Nanobody replacements against an HPt domain-containing protein from Thermodesulfobacteriota

Target sequence: MVKWQREKLLQELEPEELNELLEIFYLSSKQLTEEIEKALSSGEIDTVREKAHSLKGACATIFLEEAHVLAFNLEKAVSLAEAQNLFKKLKKELKAFWQMLEKRSKDNDK

Starting nanobody, numbered sequentially along the chain: DVQLQESGGGLVQAGGSLRLSCAASGSLDDGFTVGWWRQAPGKEREFVARIIGNLLTILADSVKGRFTISIDSAENTLALQMNRLKPEDTAVYYCFAKDDSEYWGQGTQVTVSS

The two are predicted to dock like this:
Amino acid sequence: MVKWQREKLLQELEPEELNELLEIFYLSSKQLTEEIEKALSSGEIDTVREKAHSLKGACATIFLEEAHVLAFNLEKAVSLAEAQNLFKKLKKELKAFWQMLEKRSKDNDK
Amino acid sequence: DVQLQESGGGLVQAGGSLRLSCAASGSLDDGFTVGWWRQAPGKEREFVARIIGNLLTILADSVKGRFTISIDSAENTLALQMNRLKPEDTAVYYCFAKDDSEYWGQGTQVTVSS
């Protein structure tokens, strides 16, 4: 189960605003993850750090704590081997969250 | 600690435009919500616009279509473009940033004459 501090967002956002923020997060985090994967396969560590920095910010914004920590550590990784290991863990956390968002969207359609 | 300084306030005729800027002295990291609030004489401070984590922009209904908020990460500045100004937009405008703590600027006066 993905640990997500949804209640912190609801203290500051109307439900419609939350839905819009989550849609932006869903799309941007998928794009960033694809970019990181390509950069890792090409050994482009500076690109990995740049995209991890962006993903760190997105995760922090929605209070997705574990993914935030993993993105922070990925930004600070000193080797490709370390970066690949951290990215594997980060992608697992994000996939779980994306699945939760997809289920939430399906339930709203009913 | 983050220190915020507003600039760009002044006197403008109704229908005119004005651009406010807010310089941050500390680094605004990824988790900040940044924005603008305003306070007219004798009234409570009211929300104008905010950017949540550089992902979502929210504007008060009273300024939608007239005001635009933006952030320049390289310059560490927040801007508020105000178009088609009305006398009721007259207020002190405060720059605002929040992570676990709240940070406020000193305010800049905007006066819209009819």
């Amino acid at each position: 189960m993905v640990k997500w501090q949804r209640e912190k967002l609801l203290q500051e956002l109307e439900p419609e605003e939350l839905n819009e923020l989550l849609e932006i997060f869903y799309l941007s985090s998928k794009q960033l993850t694809e970019e990181i994967e390509k950069a890792l396969s090409s050994g482009e560590i500076d690109t990995v750090r740049e995209k991890a920095h962006s993903l760190k910010g997105a995760c922090a914004t929605i209070f997705l704590e574990e993914a935030h920590v993993l993105a922070f550590n990925l930004e600070k990784a000193v080797s490709l081997a370390e970066a690949q290991n951290l990215f594997k863990k980060l992608k697992k956390e994000l996939k779980a969250f994306w699945q939760m968002l997809e289920k939430r969207s399906k339930d709203n359609d009913k | 600690d983050v220190q915020l300084q507003e600039s760009g306030g002044g006197l403008v005729q109704a229908g005119g435009s004005l651009r406010l800027s807010c310089a941050a002295s500390g680094s605004l990291d990824d988790g900040f919500t940044v924005g603008w609030w305003r306070q007219a004489p004798g009234k409570e401070r009211e929300f104008v616009a905010r950017i949540i984590g550089n992902l979502l922009t929210i504007l008060a209904d009273s300024v939608k279509g007239r005001f635009t908020i933006s952030i320049d990460s390289a310059e560490n500045t927040l801007a508020l473009q105000m178009n088609r100004l009305k006398p009721e937009d007259t207020a002190v405008y405060y720059c605002f940033a929040k992570d676990d703590s709240e940070y406020w600027g000193q305010g800049t006066q905007v006066t819209v004459s009819s």

All structures and effects on binding here are computed estimates, and none has been tested experimentally.

Round 1. In this model, F32W, I52L and S101T together appeared to improve binding over the starting design. Binder position 52, in CDR2, lay against target L13 as either isoleucine or leucine. Positions 32 in CDR1 and 101 in CDR3 had no consistent target contact before or after. These contacts did not explain the gain, and no single replacement could be credited. All three were kept, making this variant the current lead.

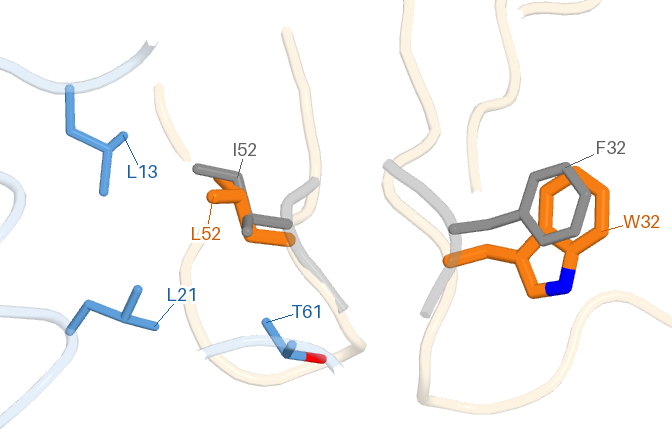
I52L and F32W near target L13, L21 and T61, with old side chains gray, new ones orange and target residues blue. Dashes in these pictures mark polar contacts in a single prediction; a bond that most other predictions lack is treated as absent in the text.

Round 2. According to the prediction, the D30S, L55F, K98N variant bound far worse than the current lead. In the lead, binder D30 in CDR1 touched target G57 and hydrogen-bonded through its backbone to T61. Binder L55 in CDR2 nestled among target L21, I24, A58 and T61, while binder K98 in CDR3 formed a salt bridge with target E12. The variant could not be placed reliably on the target and was dropped. A bulky ring at 55 and the lost charge at 98 were both plausible causes.

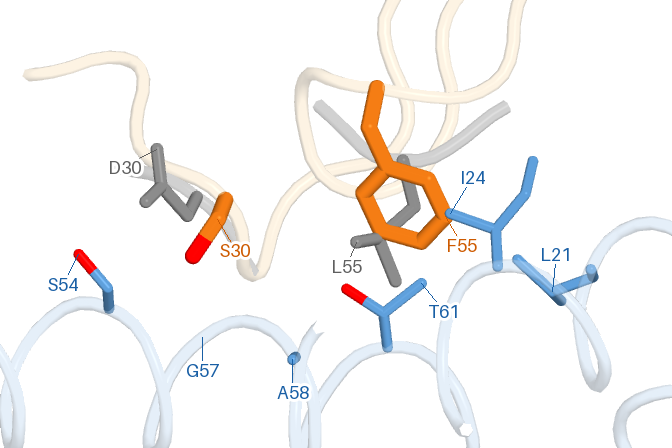
L55F and D30S overlaid on the earlier pose, near target L21, I24, G57, A58 and T61.

Round 3. Taken alone, L55K may well have left the binder far weaker than the current lead. No dependable binding arrangement emerged, and leucine stayed. The target patch formed by L21, I24, A58 and T61 was largely nonpolar, so lysine probably paid for burying a charge while losing the leucine's close fit.

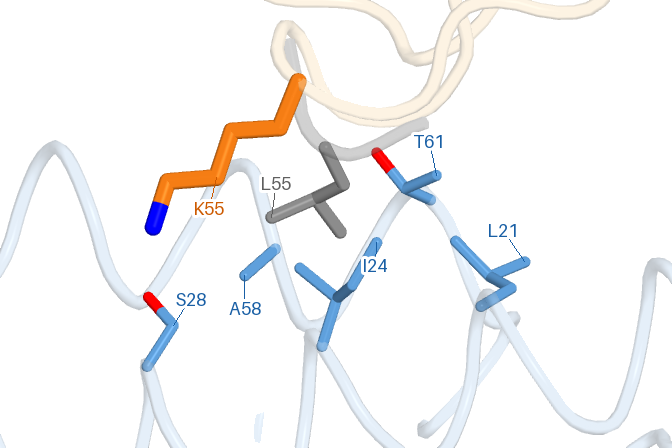
L55K overlaid on the earlier pose, near target L21, I24, S28, A58 and T61.

Round 4. With G31K, I58A and K98N, modeled binding fell far below the current lead's. Binder G31 in CDR1 had grazed target G57, A60 and T61, and binder I58 in CDR2 had rested against target E17. The variant's placement was uncertain, and it was discarded. Shortening I58 or again removing the salt bridge to target E12 could have been responsible, as could the new lysine.

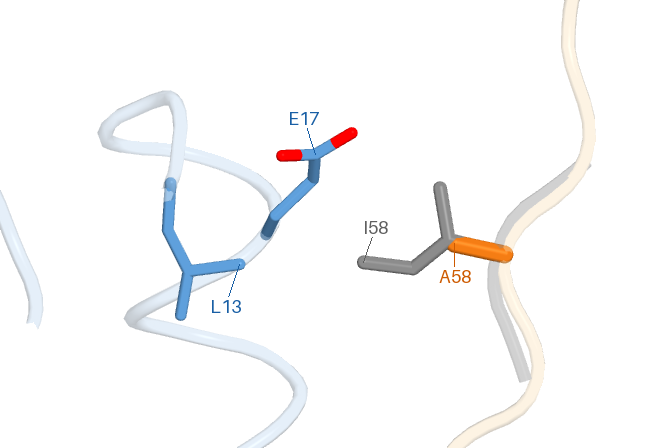
I58A overlaid on the earlier pose, near target L13 and E17.

Round 5. G31M was predicted to bind better than the current lead. The methionine itself made no lasting target contact, but its neighbors changed roles. Binder D30 gave up target G57 and T61, while binder W32 settled against target E12 and T61 and hydrogen-bonded to the T61 backbone. Replacing a flexible glycine may have favored a CDR1 shape that presented the tryptophan to the target. This variant became the current lead.

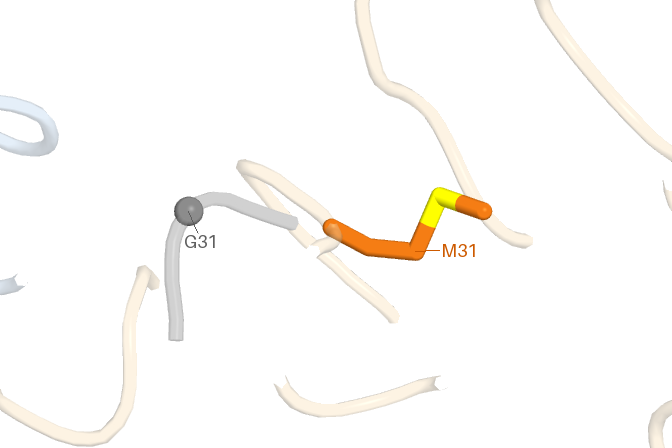
G31M, with the earlier binder overlaid on the variant's pose and no target residue close enough to draw.

Round 6. The W32A, L52S, I58H variant may well have bound far less tightly than the current lead, judging by the model. Binder W32 had covered target E12, T61 and F63, binder L52 had met target L13, and binder I58 had met target E17. The variant found no convincing position and was set aside. Alanine and serine offered much less nonpolar surface, a likely cost, although the three effects could not be separated.

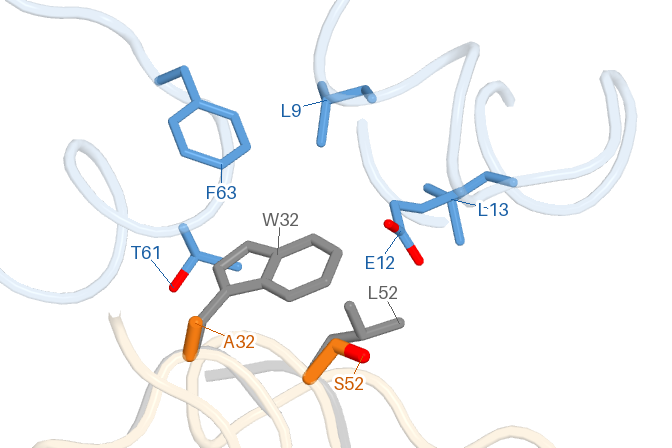
W32A and L52S overlaid on the earlier pose, near target L9, E12, L13, T61 and F63.

Round 7. In the model, G53Q appeared to make binding far worse than the current lead's. Binder G53 in CDR2 had only brushed target T61, yet glutamine left the complex without a trustworthy arrangement. There may have been no room for a side chain, or the loop may have needed backbone angles that suit glycine. Glycine was retained.

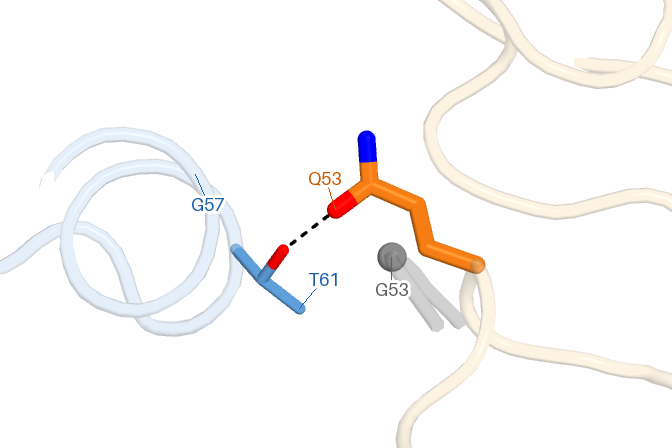
G53Q near target G57 and T61.

Round 8. The prediction for R50N was far weaker binding than the current lead. Binder R50 in CDR2 had hydrogen-bonded to the backbone of target E12, and no reliable complex was modeled with asparagine. The shorter side chain probably could not reach that backbone, and it also removed a positive charge near an acidic stretch of the target. Arginine stayed.

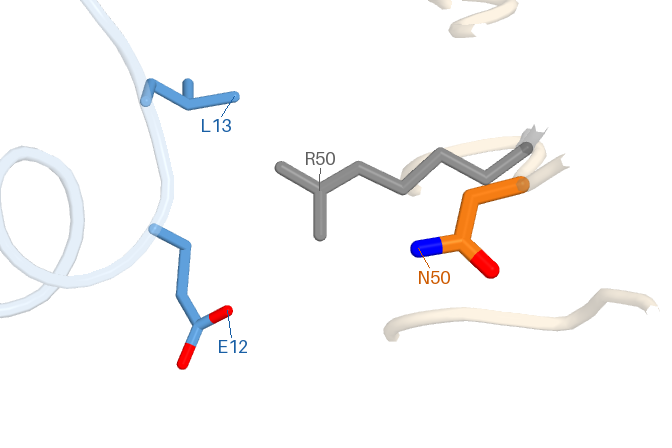
R50N near target E12 and L13.

Round 9. By itself, D100S may well have bound about as tightly as the current lead, according to the model. Neither aspartate nor serine at this binder CDR3 position kept contact with the target, which likely explained why the charge mattered so little. The replacement was not carried forward.

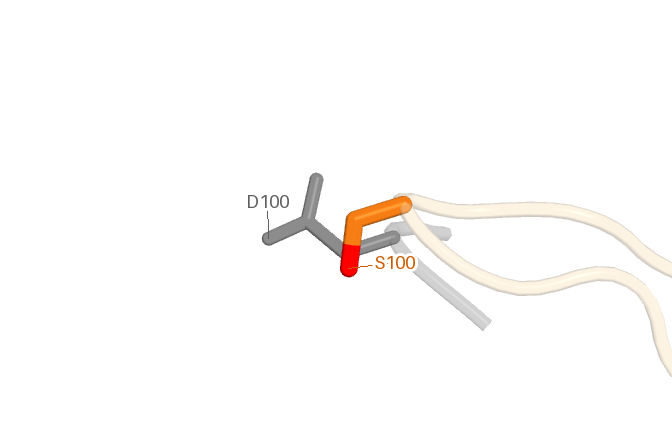
D100S, with no target residue close enough to draw.

Round 10. Together, L55F, L56R and I58F appeared to leave the binder far worse than the current lead in the model. Binder L56 in CDR2 had lain across target E20, L21 and I24, extending the patch covered by binder L55, while binder I58 met target E17. The variant had no well-defined placement and was rejected. Three larger side chains may have overcrowded this surface, with no one of them singled out.

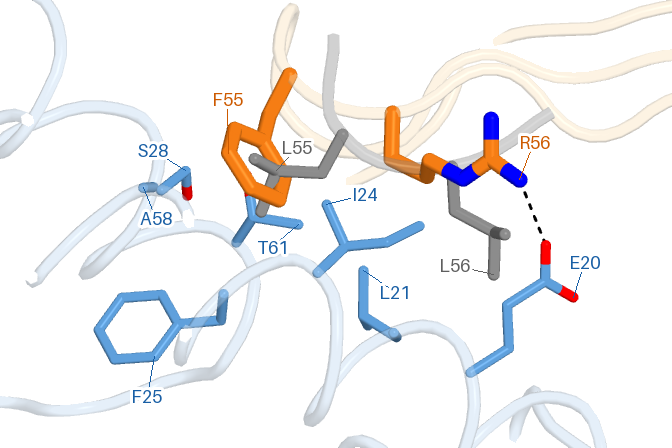
L55F and L56R near target E20, L21, I24, F25, A58 and T61.

Round 11. According to the prediction, L55P bound far worse than the current lead. Leucine's contacts with target L21, I24, A58 and T61 gave way to an uncertain complex, so the lead stood. Proline is short and constrains the backbone. Together with the lysine result, this suggested that the site needed reach and shape as well as an uncharged side chain.

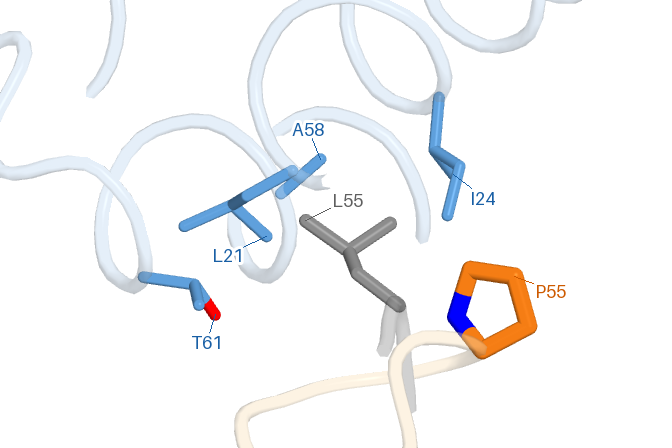
L55P overlaid on the earlier pose, near target L21, I24, A58 and T61.

Round 12. Taken alone, L52P may well have weakened binding greatly relative to the current lead. The binder's leucine had leaned on target L13, whereas the proline variant could not be positioned with confidence and was dropped. Proline lacks a backbone NH and may have distorted the start of the CDR2 loop, displacing the contacts that followed it.

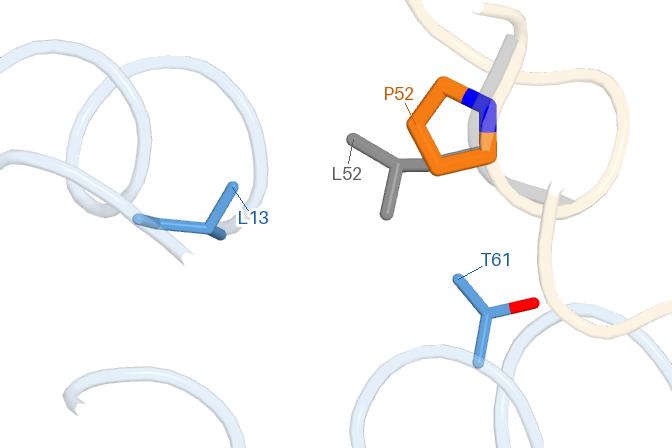
L52P overlaid on the earlier pose, near target L13 and T61.

Round 13. In this model, L52V appeared to improve binding over the current lead. Valine only skimmed target L13, L21 and T61, where leucine had made firm contact with L13. However, binder W32 now reached target L13, and binder L56 gained target E17. The smaller side chain may have let its neighbors settle closer while preserving the backbone that proline could have disturbed. This variant became the current lead.

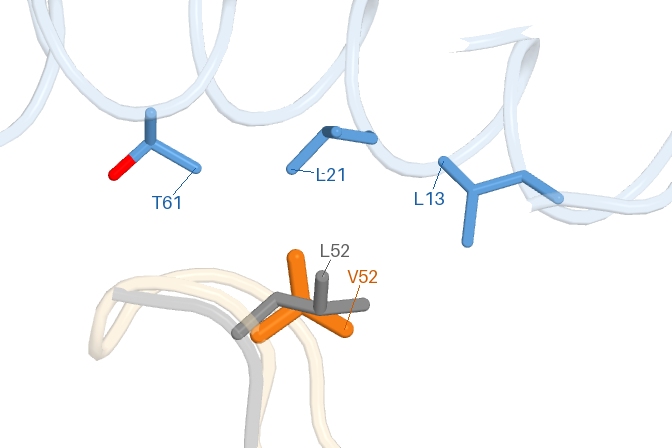
L52V near target L13, L21 and T61.

Round 14. The W32I, G53L, L55V variant was predicted to bind far worse than the current lead. Binder W32 had spanned target L9, E12, L13, T61 and F63, binder G53 had sat close to target T61, and binder L55 had filled its usual patch. No credible arrangement remained, and the variant was discarded. All three new residues were hydrophobic, suggesting that nonpolar character could not make up for a change in fit.

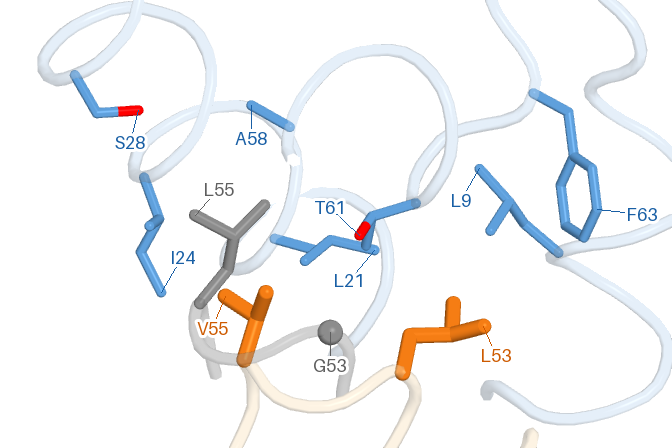
L55V and G53L near target L9, L21, I24, A58, T61 and F63.

Round 15. With M31I, W32F and V52I, the modeled binder may well have held the target less tightly than the current lead. Binder position 31 still had no steady contact. Binder F32 kept target L9, E12, T61 and F63 but lost L13, which binder I52 now touched. The hydrogen bond to the target T61 backbone also disappeared, consistent with phenylalanine lacking tryptophan's ring NH. That loss plausibly contributed, though it was not isolated. The lead was unchanged.

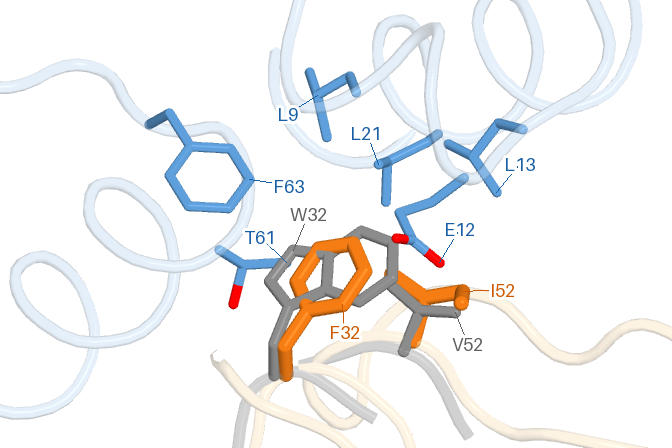
W32F and V52I near target L9, E12, L13, L21, T61 and F63.

Round 16. L56R appeared to leave modeled binding far worse than the current lead's. The binder's leucine had contacted target E17, E20, L21 and I24, and the arginine variant had no dependable placement. Despite the two glutamates, this site seemed to favor nonpolar contact with target L21 and I24 over a possible salt bridge. Leucine was kept.

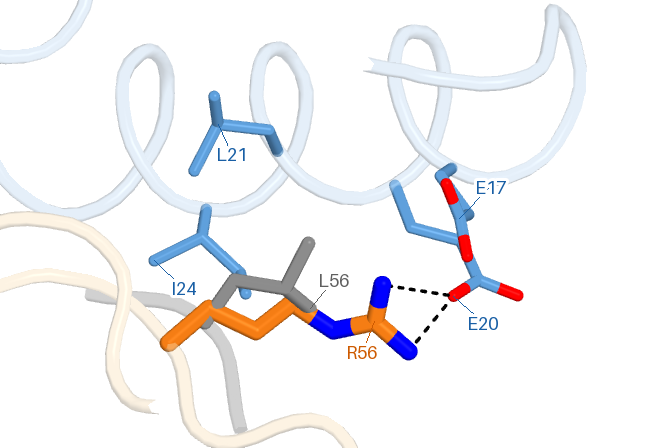
L56R near target E17, E20, L21 and I24.

Round 17. According to the prediction, the R50K, G53I, I58A variant bound far worse than the current lead. The replacements affected the binder's hydrogen bond to the target E12 backbone, its close approach to target T61 and its contact with target E17. The complex was not reliably defined, and the variant was dropped. With glycine and isoleucine also replaced, this round could not show whether lysine could stand in for arginine.

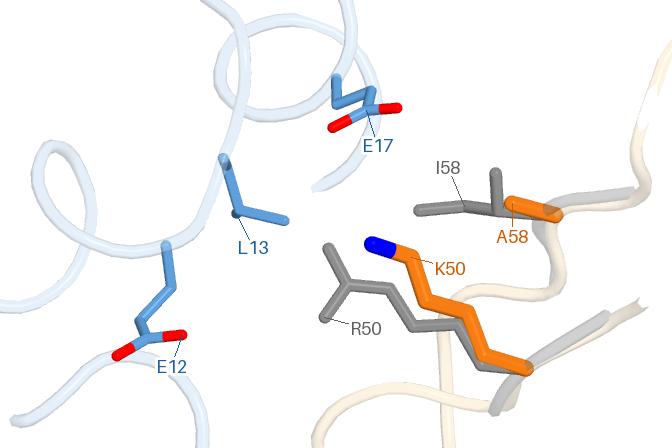
R50K and I58A overlaid on the earlier pose, near target E12, L13 and E17.

The best design overall came from round 13 and carried G31M, F32W, I52V and S101T relative to the start. It was predicted to bind far better than the starting nanobody, with moderate confidence in the modeled interface.

Final sequence: DVQLQESGGGLVQAGGSLRLSCAASGSLDDMWTVGWWRQAPGKEREFVARIVGNLLTILADSVKGRFTISIDSAENTLALQMNRLKPEDTAVYYCFAKDDTEYWGQGTQVTVSS

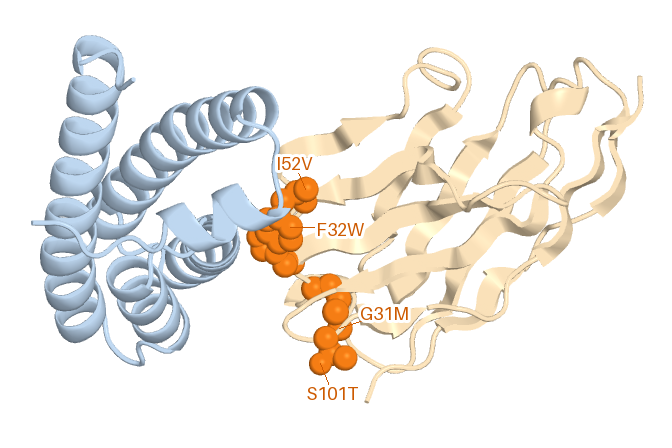
The whole final complex, with the target pale blue, the binder pale orange and side chains differing from the start as orange spheres.

For this target, the predictions favored binder leucines at 55 and 56 over the nonpolar patch around target L21 and I24. They also favored tryptophan at 32, covering target L9, E12, L13, T61 and F63 and hydrogen-bonding to the T61 backbone. Binder R50 supplied a hydrogen bond to the target E12 backbone. Binder K98 paired with target E12 and binder I58 rested on target E17, though neither was varied alone. In supporting roles on the binder, the models preferred methionine over glycine at 31, valine over leucine at 52, and glycine at 53. They argued against positive charges at 55 or 56, proline at 52 or 55, a large side chain at 53 and a short, neutral one at 50.